# Design review of a nanobody against an Escherichia DUF930 protein

The target was a DUF930 domain-containing protein from Escherichia, and the sequence used may represent a single domain. Its site combined several helices, a short strand and the neighbouring loops.

Target sequence: MRNGVFRISKYLVVITAISCMYTGFAFATNVTLNSVQVKHLNSVINREVKGKNDRNFVNNNWTEAQRVAEFICRPLAIKELQKQYPDVDKVIFDQGKHNMQRLLSPALLTGNGQYRRGISWTPFHFECQLSVKTGEATGFRLTRNRALTMAPGPVILSEGANQ

Starting nanobody sequence: ELQLVESGGGLVQAGGSLTVSCAASGRTSNIRAMGWSRQAPGKERELVAGITRGGILYYADSVKGRFTISRDNAKNTLYLQMNSLKPEDTAMYYCAALFGLSIYDGGDPSLLYWGQGTQVTVSG

The predicted pose of the binder on its target:
Amino acid sequence: MRNGVFRISKYLVVITAISCMYTGFAFATNVTLNSVQVKHLNSVINREVKGKNDRNFVNNNWTEAQRVAEFICRPLAIKELQKQYPDVDKVIFDQGKHNMQRLLSPALLTGNGQYRRGISWTPFHFECQLSVKTGEATGFRLTRNRALTMAPGPVILSEGANQ
Amino acid sequence: ELQLVESGGGLVQAGGSLTVSCAASGRTSNIRAMGWSRQAPGKERELVAGITRGGILYYADSVKGRFTISRDNAKNTLYLQMNSLKPEDTAMYYCAALFGLSIYDGGDPSLLYWGQGTQVTVSG
């Protein structure tokens, strides 16, 4: 009876060690912003998100990458896309388990989104360049150019946008 | 976060009916609109039906008169009732939600949340 329990414990330890190796290898780093970038991001959120409940939700429920994408990258995204397509009037970033924004470094964020031209939505994958010195976005570019039809229809988004 | 979980997909004969559901959880009070999109193998994803917070409806021409979108606010659940199903309706059906925050002078930021999908297969 004692030897059987010892054998089970030995196998359990091996399984735990293998899991730690895979976890450590696959997800070695959580990239974070530096203090200058965080201070700037927080000042933008405090200025731009007027509702206390919405601000609390963003601060308590969004990742740092989601906050940077929405409040730092998206304003530049609209501007940069309008250089190629002047009639772009909306940029929306995709969210959910398989569409999360990701900080690859303090200077680089990636994600997925949609842009609107008239009644058409075009999906994209993007890279957003960040300044480690100021916390601003310094570049925004599309890295995939595959057309996907996916957003709710223009009636739904147009009505939300026009309010 | 907002989470969307679809259910109710399956195999059905042509001419039959099926209802798919999407349960929303998390910060559901910020949902401005919800909808169903579908993607058949080798095809682009298409918006099938949508409903705004105010109750405005959208249907693609290919499903008008056959599909009905509805919402149960008490359960935070979106439904798509599909009648008179055709083999062409075979697809992965995705729930989507337009999530909005009250923000600065330039307008509300909007985010688009997706579920993982439920398969609908219509055999002839």
């Amino acid at each position: 009876m004692r030897n059987g329990v010892f054998r089970i414990s030995k196998y359990l330890v091996v399984i735990t060690a293998i899991s730690c190796m895979y976890t450590g290898f696959a997800f070695a780093t959580n990239v974070t912003l530096n203090s200058v970038q965080v201070k700037h991001l927080n000042s933008v959120i405090n200025r731009e998100v007027k509702g206390k409940n919405d601000r609390n939700f963003v601060n308590n429920n969004w990742t740092e990458a989601q906050r940077v994408a929405e409040f730092i990258c998206r304003p530049l995204a609209i501007k940069e896309l309008q250089k190629q397509y002047p009639d772009v009037d909306k940029v929306i970033f995709d969210q959910g388990k398989h569409n999360m924004q990701r900080l690859l470094s303090p200077a680089l964020l990636t994600g997925n989104g949609q842009y609107r031209r008239g009644i058409s939505w075009t999906p994209f994958h993007f890279e957003c360049q960040l300044s480690v010195k100021t916390g601003e976005a310094t570049g925004f570019r599309l890295t995939r150019n595959r057309a996907l039809t996916m957003a709710p229809g223009p009636v739904i988004l147009s009505e939300g946008a026009n309010q | 976060e907002l989470q969307l979980v679809e259910s109710g997909g399956g195999l059905v004969q042509a001419g039959g009916s099926l209802t798919v559901s999407c349960a929303a959880s998390g910060r559901t009070s910020n949902i401005r609109a919800m909808g169903w999109s579908r993607q058949a193998p080798g095809k682009e994803r298409e918006l099938v039906a949508g409903i705004t917070r105010g109750g405005i409806l959208y249907y693609a021409d290919s499903v008008k008169g056959r599909f009905t979108i509805s919402r149960d606010n008490a359960k935070n659940t979106l439904y798509l009732q599909m009648n008179s199903l055709k083999p062409e309706d075979t697809a992965m059906y995705y729930c989507a939600a337009l999530f909005g925050l009250s923000i600065y002078d330039g307008g509300d930021p909007s985010l688009l949340y997706w579920g993982q999908g439920t398969q609908v297969t219509v055999s002839g």

At the start, the binder worked mostly through CDR3. Its Phe99 and Leu101 lay against a patch formed by target Asp54, Phe57, Val58 and Trp62, while the backbone of its Leu112 paired with target Phe93 and Gln95 on the strand. Every statement about binding here rests on a calculated assessment of the interface, so structures and outcomes alike were computed, not measured. Each round applied one or two swaps to the baseline, meaning the best binder up to that point.

1. Leu98Val/Leu101His changed two CDR3 leucines, of which Leu98 grazed target Ile92 and Leu101 rested against target Asp54, Val58 and Trp62. For this variant, predicted binding deteriorated sharply, and the baseline stood. No reliable pose emerged, so new contacts could not be read. A polar histidine may have suited the valine and tryptophan surface poorly, but the shorter side chain at 98 could also have been responsible.

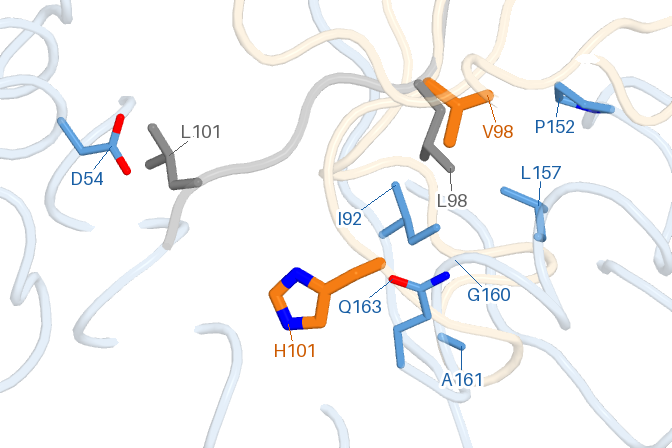
Leu98Val/Leu101His is laid onto the earlier design's pose, with old side chains in gray, new ones in orange and target residues, including Asp54, Ile92 and Leu157, in blue. Dashes in these pictures mark polar contacts in a single prediction; only those that persist from model to model count as bonds in the text.

2. Pro109Leu replaced a CDR3 proline that sat against target Glu70. Carrying it, the binder was predicted to attach much more firmly, and this became the baseline. Leu109 lay on target Phe71 and Arg74, probably because its longer side chain could cover the aromatic ring and the arginine's aliphatic stem. Elsewhere, binder Ser102 gained a backbone hydrogen bond with target Lys50, and binder Thr52 and Ile103 met target Glu159 and Glu48 respectively, although binder Leu101 left target Val58. Removing the rigid proline may therefore also have let the loop settle.

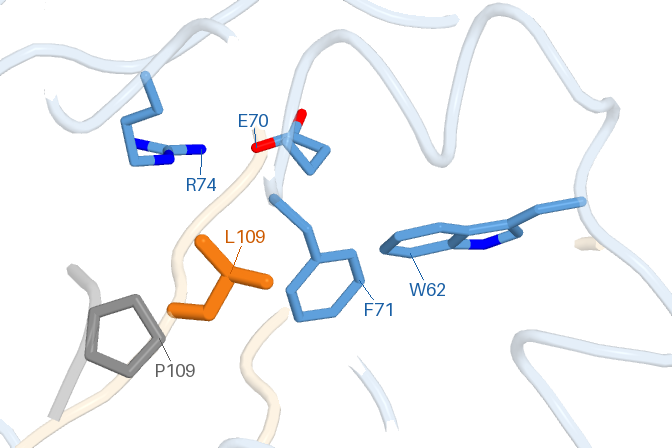
Pro109Leu is shown with target Trp62, Glu70, Phe71 and Arg74.

3. Asp108Gly removed a CDR3 side chain that had no lasting contact with the target. With this swap made, recognition was expected to deteriorate, so Asp108 stayed. Glycine made no lasting contact either, leaving the result unexplained by contacts. One possibility is that the added flexibility made the loop costlier to order.

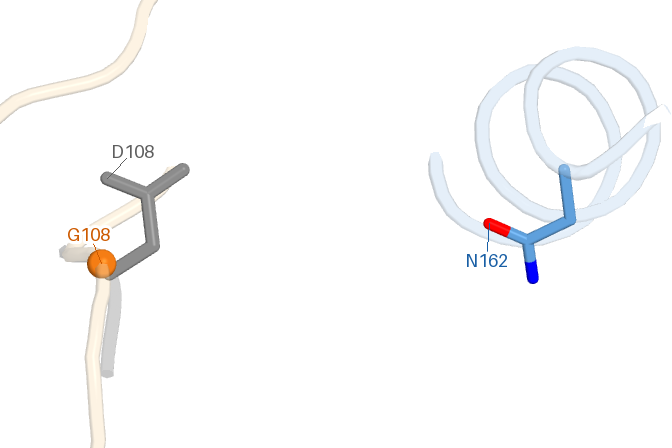
Asp108Gly is shown with target Asn162.

4. Phe99Val/Leu111Val shortened two CDR3 residues: Phe99, which leaned on target Phe57, and Leu111, which touched target Trp62, Glu70 and Gln95. Following these swaps, the modelled complex was far less stable, and the pair was dropped. The variant could not be placed on the target with confidence. Loss of the aromatic contact at 99 was a plausible cause, though this round did not separate the two swaps.

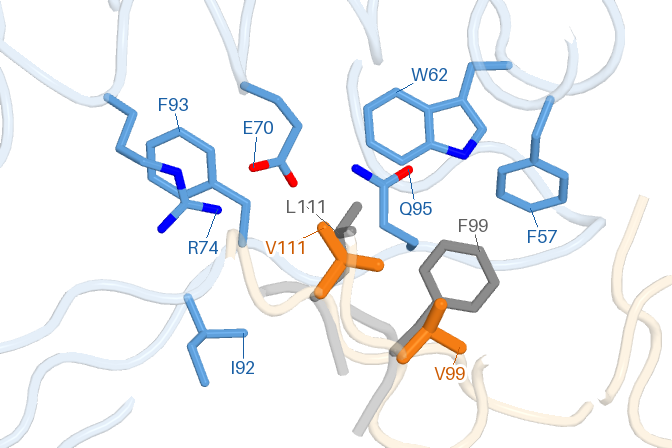
Phe99Val/Leu111Val is shown with target residues including Phe57, Trp62, Glu70 and Gln95.

5. Tyr113Trp enlarged the aromatic residue at the end of CDR3, which lay against target Gln95. For this variant, computed binding deteriorated greatly, and tyrosine was retained. Trp113 still touched Gln95, but binder Leu112 lost its backbone hydrogen bond with target Phe93. The bulkier ring probably disturbed the pairing between the loop and the target strand.

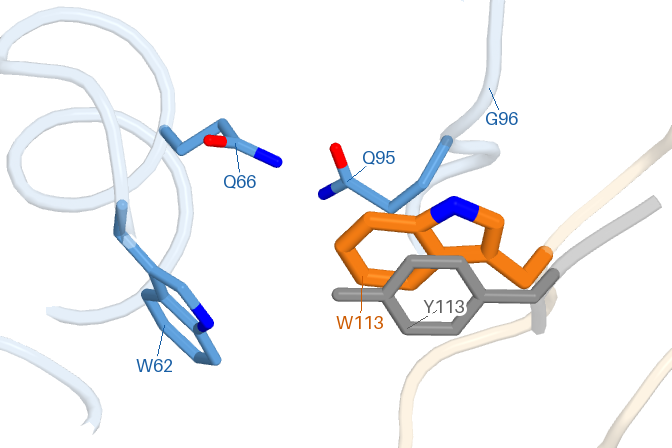
Tyr113Trp is shown with target Trp62, Gln66, Gln95 and Gly96.

6. Ile103Leu moved the branch point of a CDR3 side chain that rested on target Glu48. With leucine there, the binder was expected to attach more firmly, and the swap was carried forward. Leu103 only brushed target Glu48, Val49 and Lys50, so the contacts did not account for the gain. A side chain branching farther from the backbone may have fitted the loop's shape more easily.

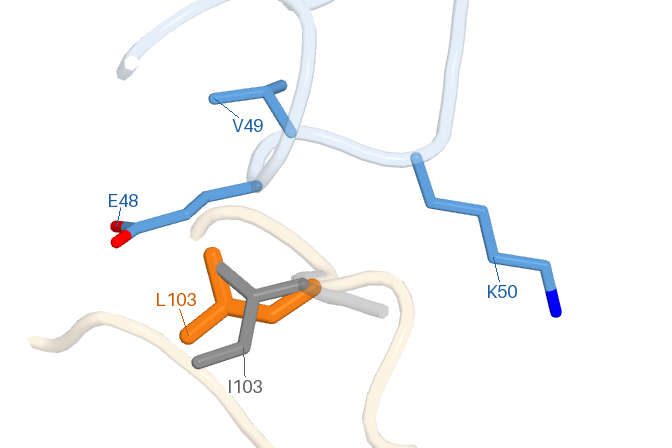
Ile103Leu is shown with target Glu48, Val49 and Lys50.

7. Leu103Lys put a positive charge where leucine had lightly touched target Glu48, Val49 and Lys50. Once this swap was made, predicted recognition deteriorated, and Leu103 remained. The lysine skimmed Glu48 and Lys50, and the binder shifted, bringing its Leu98 onto target Leu157 and its Tyr104 into a hydrogen bond with target Arg55. No salt bridge to Glu48 appeared, so the charge may have been poorly compensated beside target Lys50.

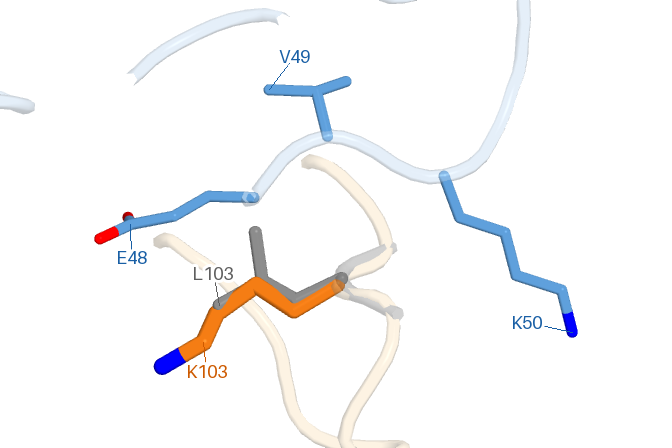
Leu103Lys is shown with target Glu48, Val49 and Lys50.

8. Arg27Gln/Ser110Trp altered CDR1 and CDR3 together. Arg27 had formed a salt bridge with target Asp54, hydrogen-bonded to the backbone of target Asn53 and lain across target Phe57, whereas Ser110 scarcely reached target Ile92. After these swaps, the complex was predicted to be less stable, and neither was kept. Gln27 held only the Phe57 contact, while Trp110 covered target Lys90 and Ile92. The pose moved, and binder Tyr113 lost its hydrogen bond to target Trp62. Either the missing arginine interactions or the tryptophan's bulk could have caused the decline.

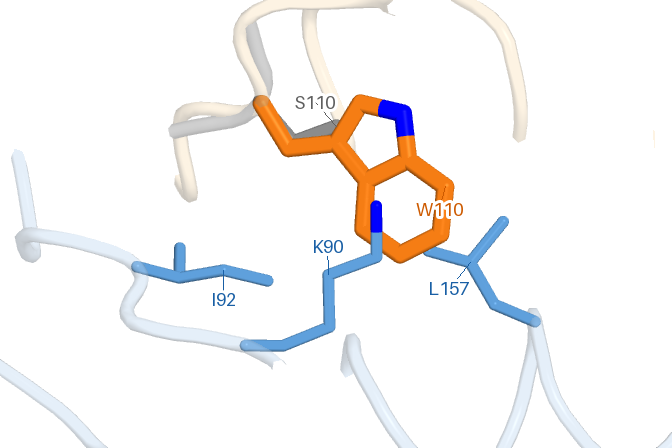
Ser110Trp is shown with target Lys90, Ile92 and Leu157.

9. Arg27Thr/Ser102Asp replaced the same arginine, with its contacts to target Asn53, Asp54 and Phe57, and the CDR3 serine whose backbone paired with target Lys50. For this variant, predicted binding fell steeply, and the baseline was unchanged. Thr27 touched only Phe57, while Asp102 kept the backbone bond and also lay against Lys50. In the binder's framework, Leu47 reached target Val155 and Ile156, but Gln116 lost its hold on target His98. Removing a positive charge and adding a negative one may both have been unfavorable near acidic target Asp54, though their shares were unresolved.

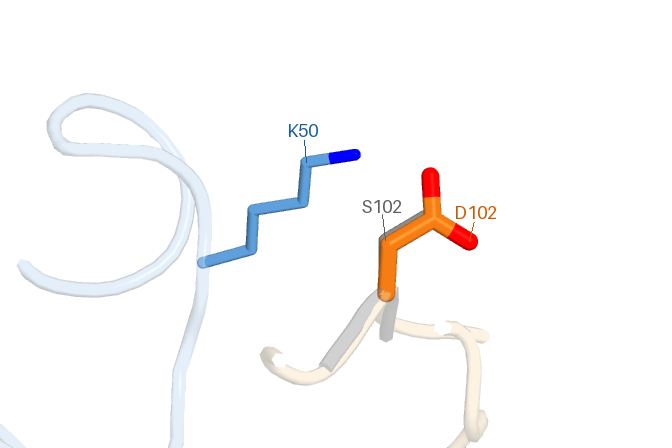
Ser102Asp is shown with target Lys50.

10. Ile56Arg changed a CDR2 residue with no persistent target contact. Carrying it, the binder was predicted to attach about as firmly as before, and the baseline kept isoleucine. The arginine found no steady partner either, which probably explained why so large a chemical change mattered so little.

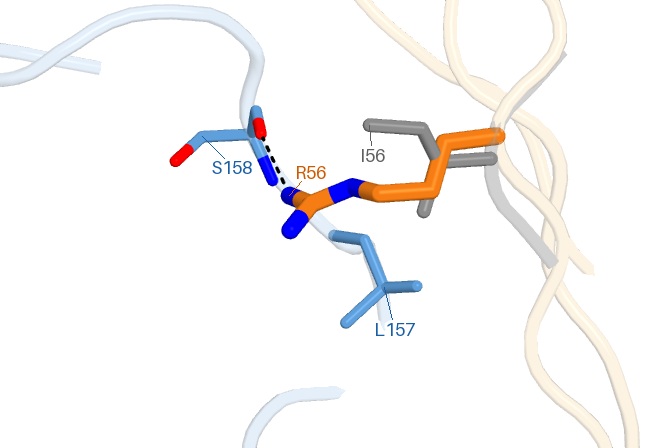
Ile56Arg is shown with target Leu157 and Ser158.

11. Leu98Ile reshaped a CDR3 side chain that, in this baseline, rested on target Val155. With the swap in place, modelled recognition deteriorated, and leucine stayed. Ile98 made only glancing contact with target Ile92, against which binder Leu112 now also settled. Branching next to the backbone probably gave position 98 the wrong shape to reach the target's hydrophobic C-terminal stretch.

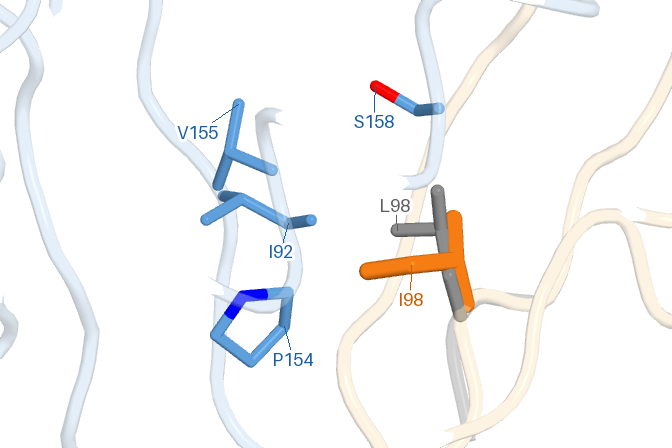
Leu98Ile is shown with target Ile92, Pro154, Val155 and Ser158.

12. Leu111His introduced a polar ring where leucine met target Trp62, Glu70 and Gln95. Following this swap, the computed complex was much less stable, and the variant was set aside. His111 touched the same residues, and binder Leu98 and Phe99 gained contacts with target Leu157 and Trp62 respectively. However, the binder's framework Trp114 lost both its hydrogen bond to target Asp94 and its backbone pairing with target Gln95. Histidine may have fitted this spot poorly enough to pull the adjoining segment from the strand.

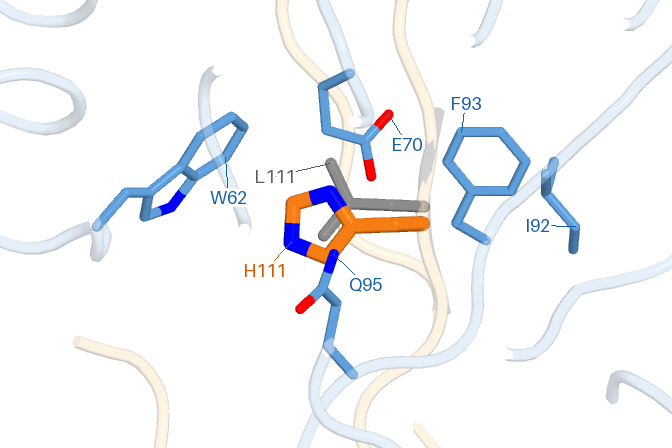
Leu111His is shown with target Trp62, Glu70, Ile92, Phe93 and Gln95.

13. Arg27Phe/Leu101Tyr placed aromatic rings at two positions. Arg27 had engaged target Asn53, Asp54 and Phe57, and Leu101 had touched target Asp54, Val58 and Trp62. For this variant, binding was predicted to deteriorate severely, and the baseline held. There was no trustworthy pose to inspect. Phenylalanine could not form the salt bridge and tyrosine may have been too large at 101, but neither effect was isolated.

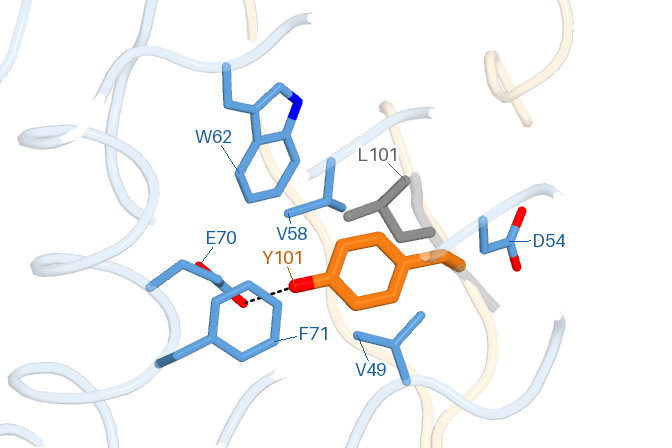
Leu101Tyr is shown with target residues including Val49, Asp54, Val58 and Trp62.

14. Ser110Tyr/Leu111Val changed neighbours in CDR3, where Ser110 grazed target Ile92 and Leu111 met target Trp62, Glu70 and Gln95. Carrying both, the binder was expected to attach more firmly, and the pair entered the baseline. Tyr110 lay against Ile92, while Val111 kept Trp62 and Glu70 but gave up Gln95. Binder Leu47 also gained target Ile156, and binder Phe99 gained target Trp62. Covering Ile92 with a ring may have helped, although neither swap could be credited alone. Valine's acceptability here suggested that Phe99Val had been the greater liability in round 4, albeit in a different background.

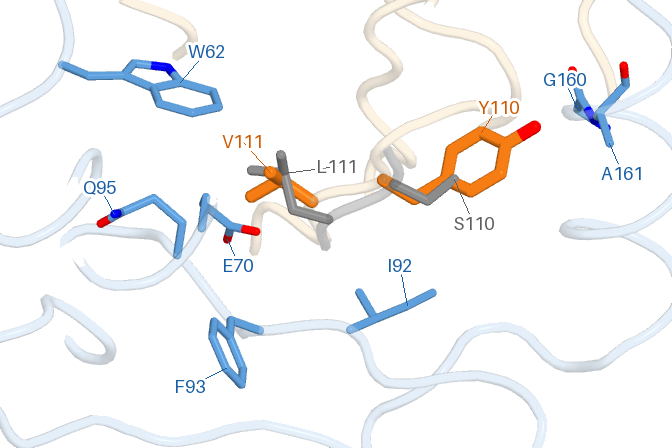
Ser110Tyr/Leu111Val is shown with target residues including Trp62, Glu70, Ile92 and Gln95.

15. Phe99Tyr added a hydroxyl to the ring that lay against target Phe57 and Trp62. With this swap made, recognition was predicted to deteriorate, and phenylalanine was retained. Tyr99 kept both contacts, binder Arg27 gained packing against target Asn53, and binder Gln39 hydrogen-bonded to the backbone of target Ala147. These contacts did not explain the loss, though the hydroxyl may have been partly buried without a partner.

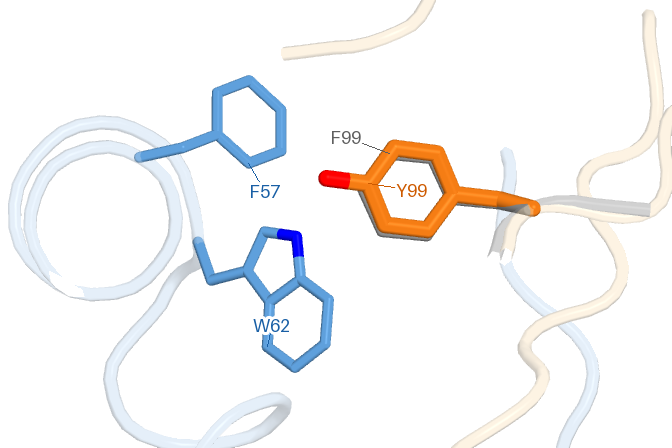
Phe99Tyr is shown with target Phe57 and Trp62.

16. Leu98Gln/Leu103Arg made two CDR3 positions polar, where Leu98 had rested on target Leu157 and Leu103 on target Val49. Following these swaps, the modelled complex was far less stable, and both were discarded. Gln98 touched target Ile156 and Leu157 and hydrogen-bonded to their backbone, while Arg103 came close to the like charge of target Arg74. Binder Leu109 lost its contact with Arg74, although binder Ser102 gained a backbone hydrogen bond to target Asp54. Repulsion was a plausible cause, in keeping with the lysine result at 103, but the glutamine may have contributed.

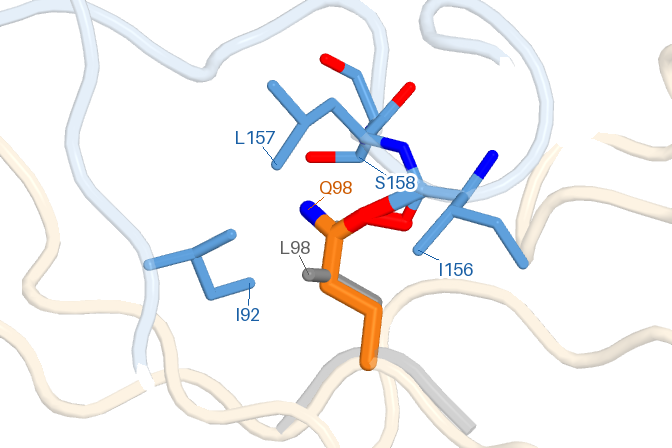
Leu98Gln is shown with target Ile92, Ile156, Leu157 and Ser158.

The best design in the series was the round 14 variant, which carried Ile103Leu/Pro109Leu/Ser110Tyr/Leu111Val. Its predicted binding was far better than that of the starting design, and its interface was modelled with confidence.

Final nanobody sequence: ELQLVESGGGLVQAGGSLTVSCAASGRTSNIRAMGWSRQAPGKERELVAGITRGGILYYADSVKGRFTISRDNAKNTLYLQMNSLKPEDTAMYYCAALFGLSLYDGGDLYVLYWGQGTQVTVSG

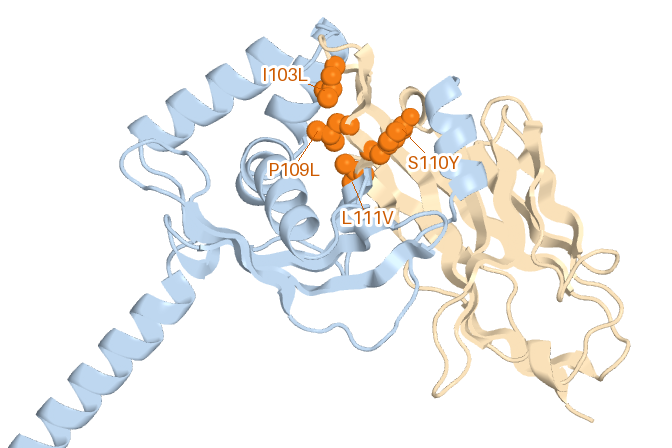
The whole final complex is shown with the target in pale blue, the binder in pale orange and the side chains that differ from the start as orange spheres.

Overall, the predictions favored a largely hydrophobic CDR3 with closely fitted side chains. Leucine at 109, against target Glu70, Phe71 and Arg74, gave the largest predicted gain. Phenylalanine was preferred at 99 beside target Phe57 and Trp62, leucine at 98 against target Leu157, and leucine at 103 against target Val49. Tyr110 and Val111 were favored as a pair, covering target Ile92, Trp62 and Glu70. Binder Leu101 and the salt bridge from binder Arg27 to target Asp54 also looked worth keeping, although both were tested only in double swaps.

The predictions also favored intact backbone pairing, from binder Ser102 and Tyr104 to target Lys50 and Glu48, and especially from binder Leu112 and Trp114 to the target strand at Phe93 and Gln95. Tryptophan at 113 and histidine at 111 each kept their own contacts yet broke part of that strand pairing, with large predicted losses. The other choices to avoid were positive charge at 103, glycine at 108, isoleucine at 98 and tyrosine at 99, whereas position 56 tolerated arginine without benefit.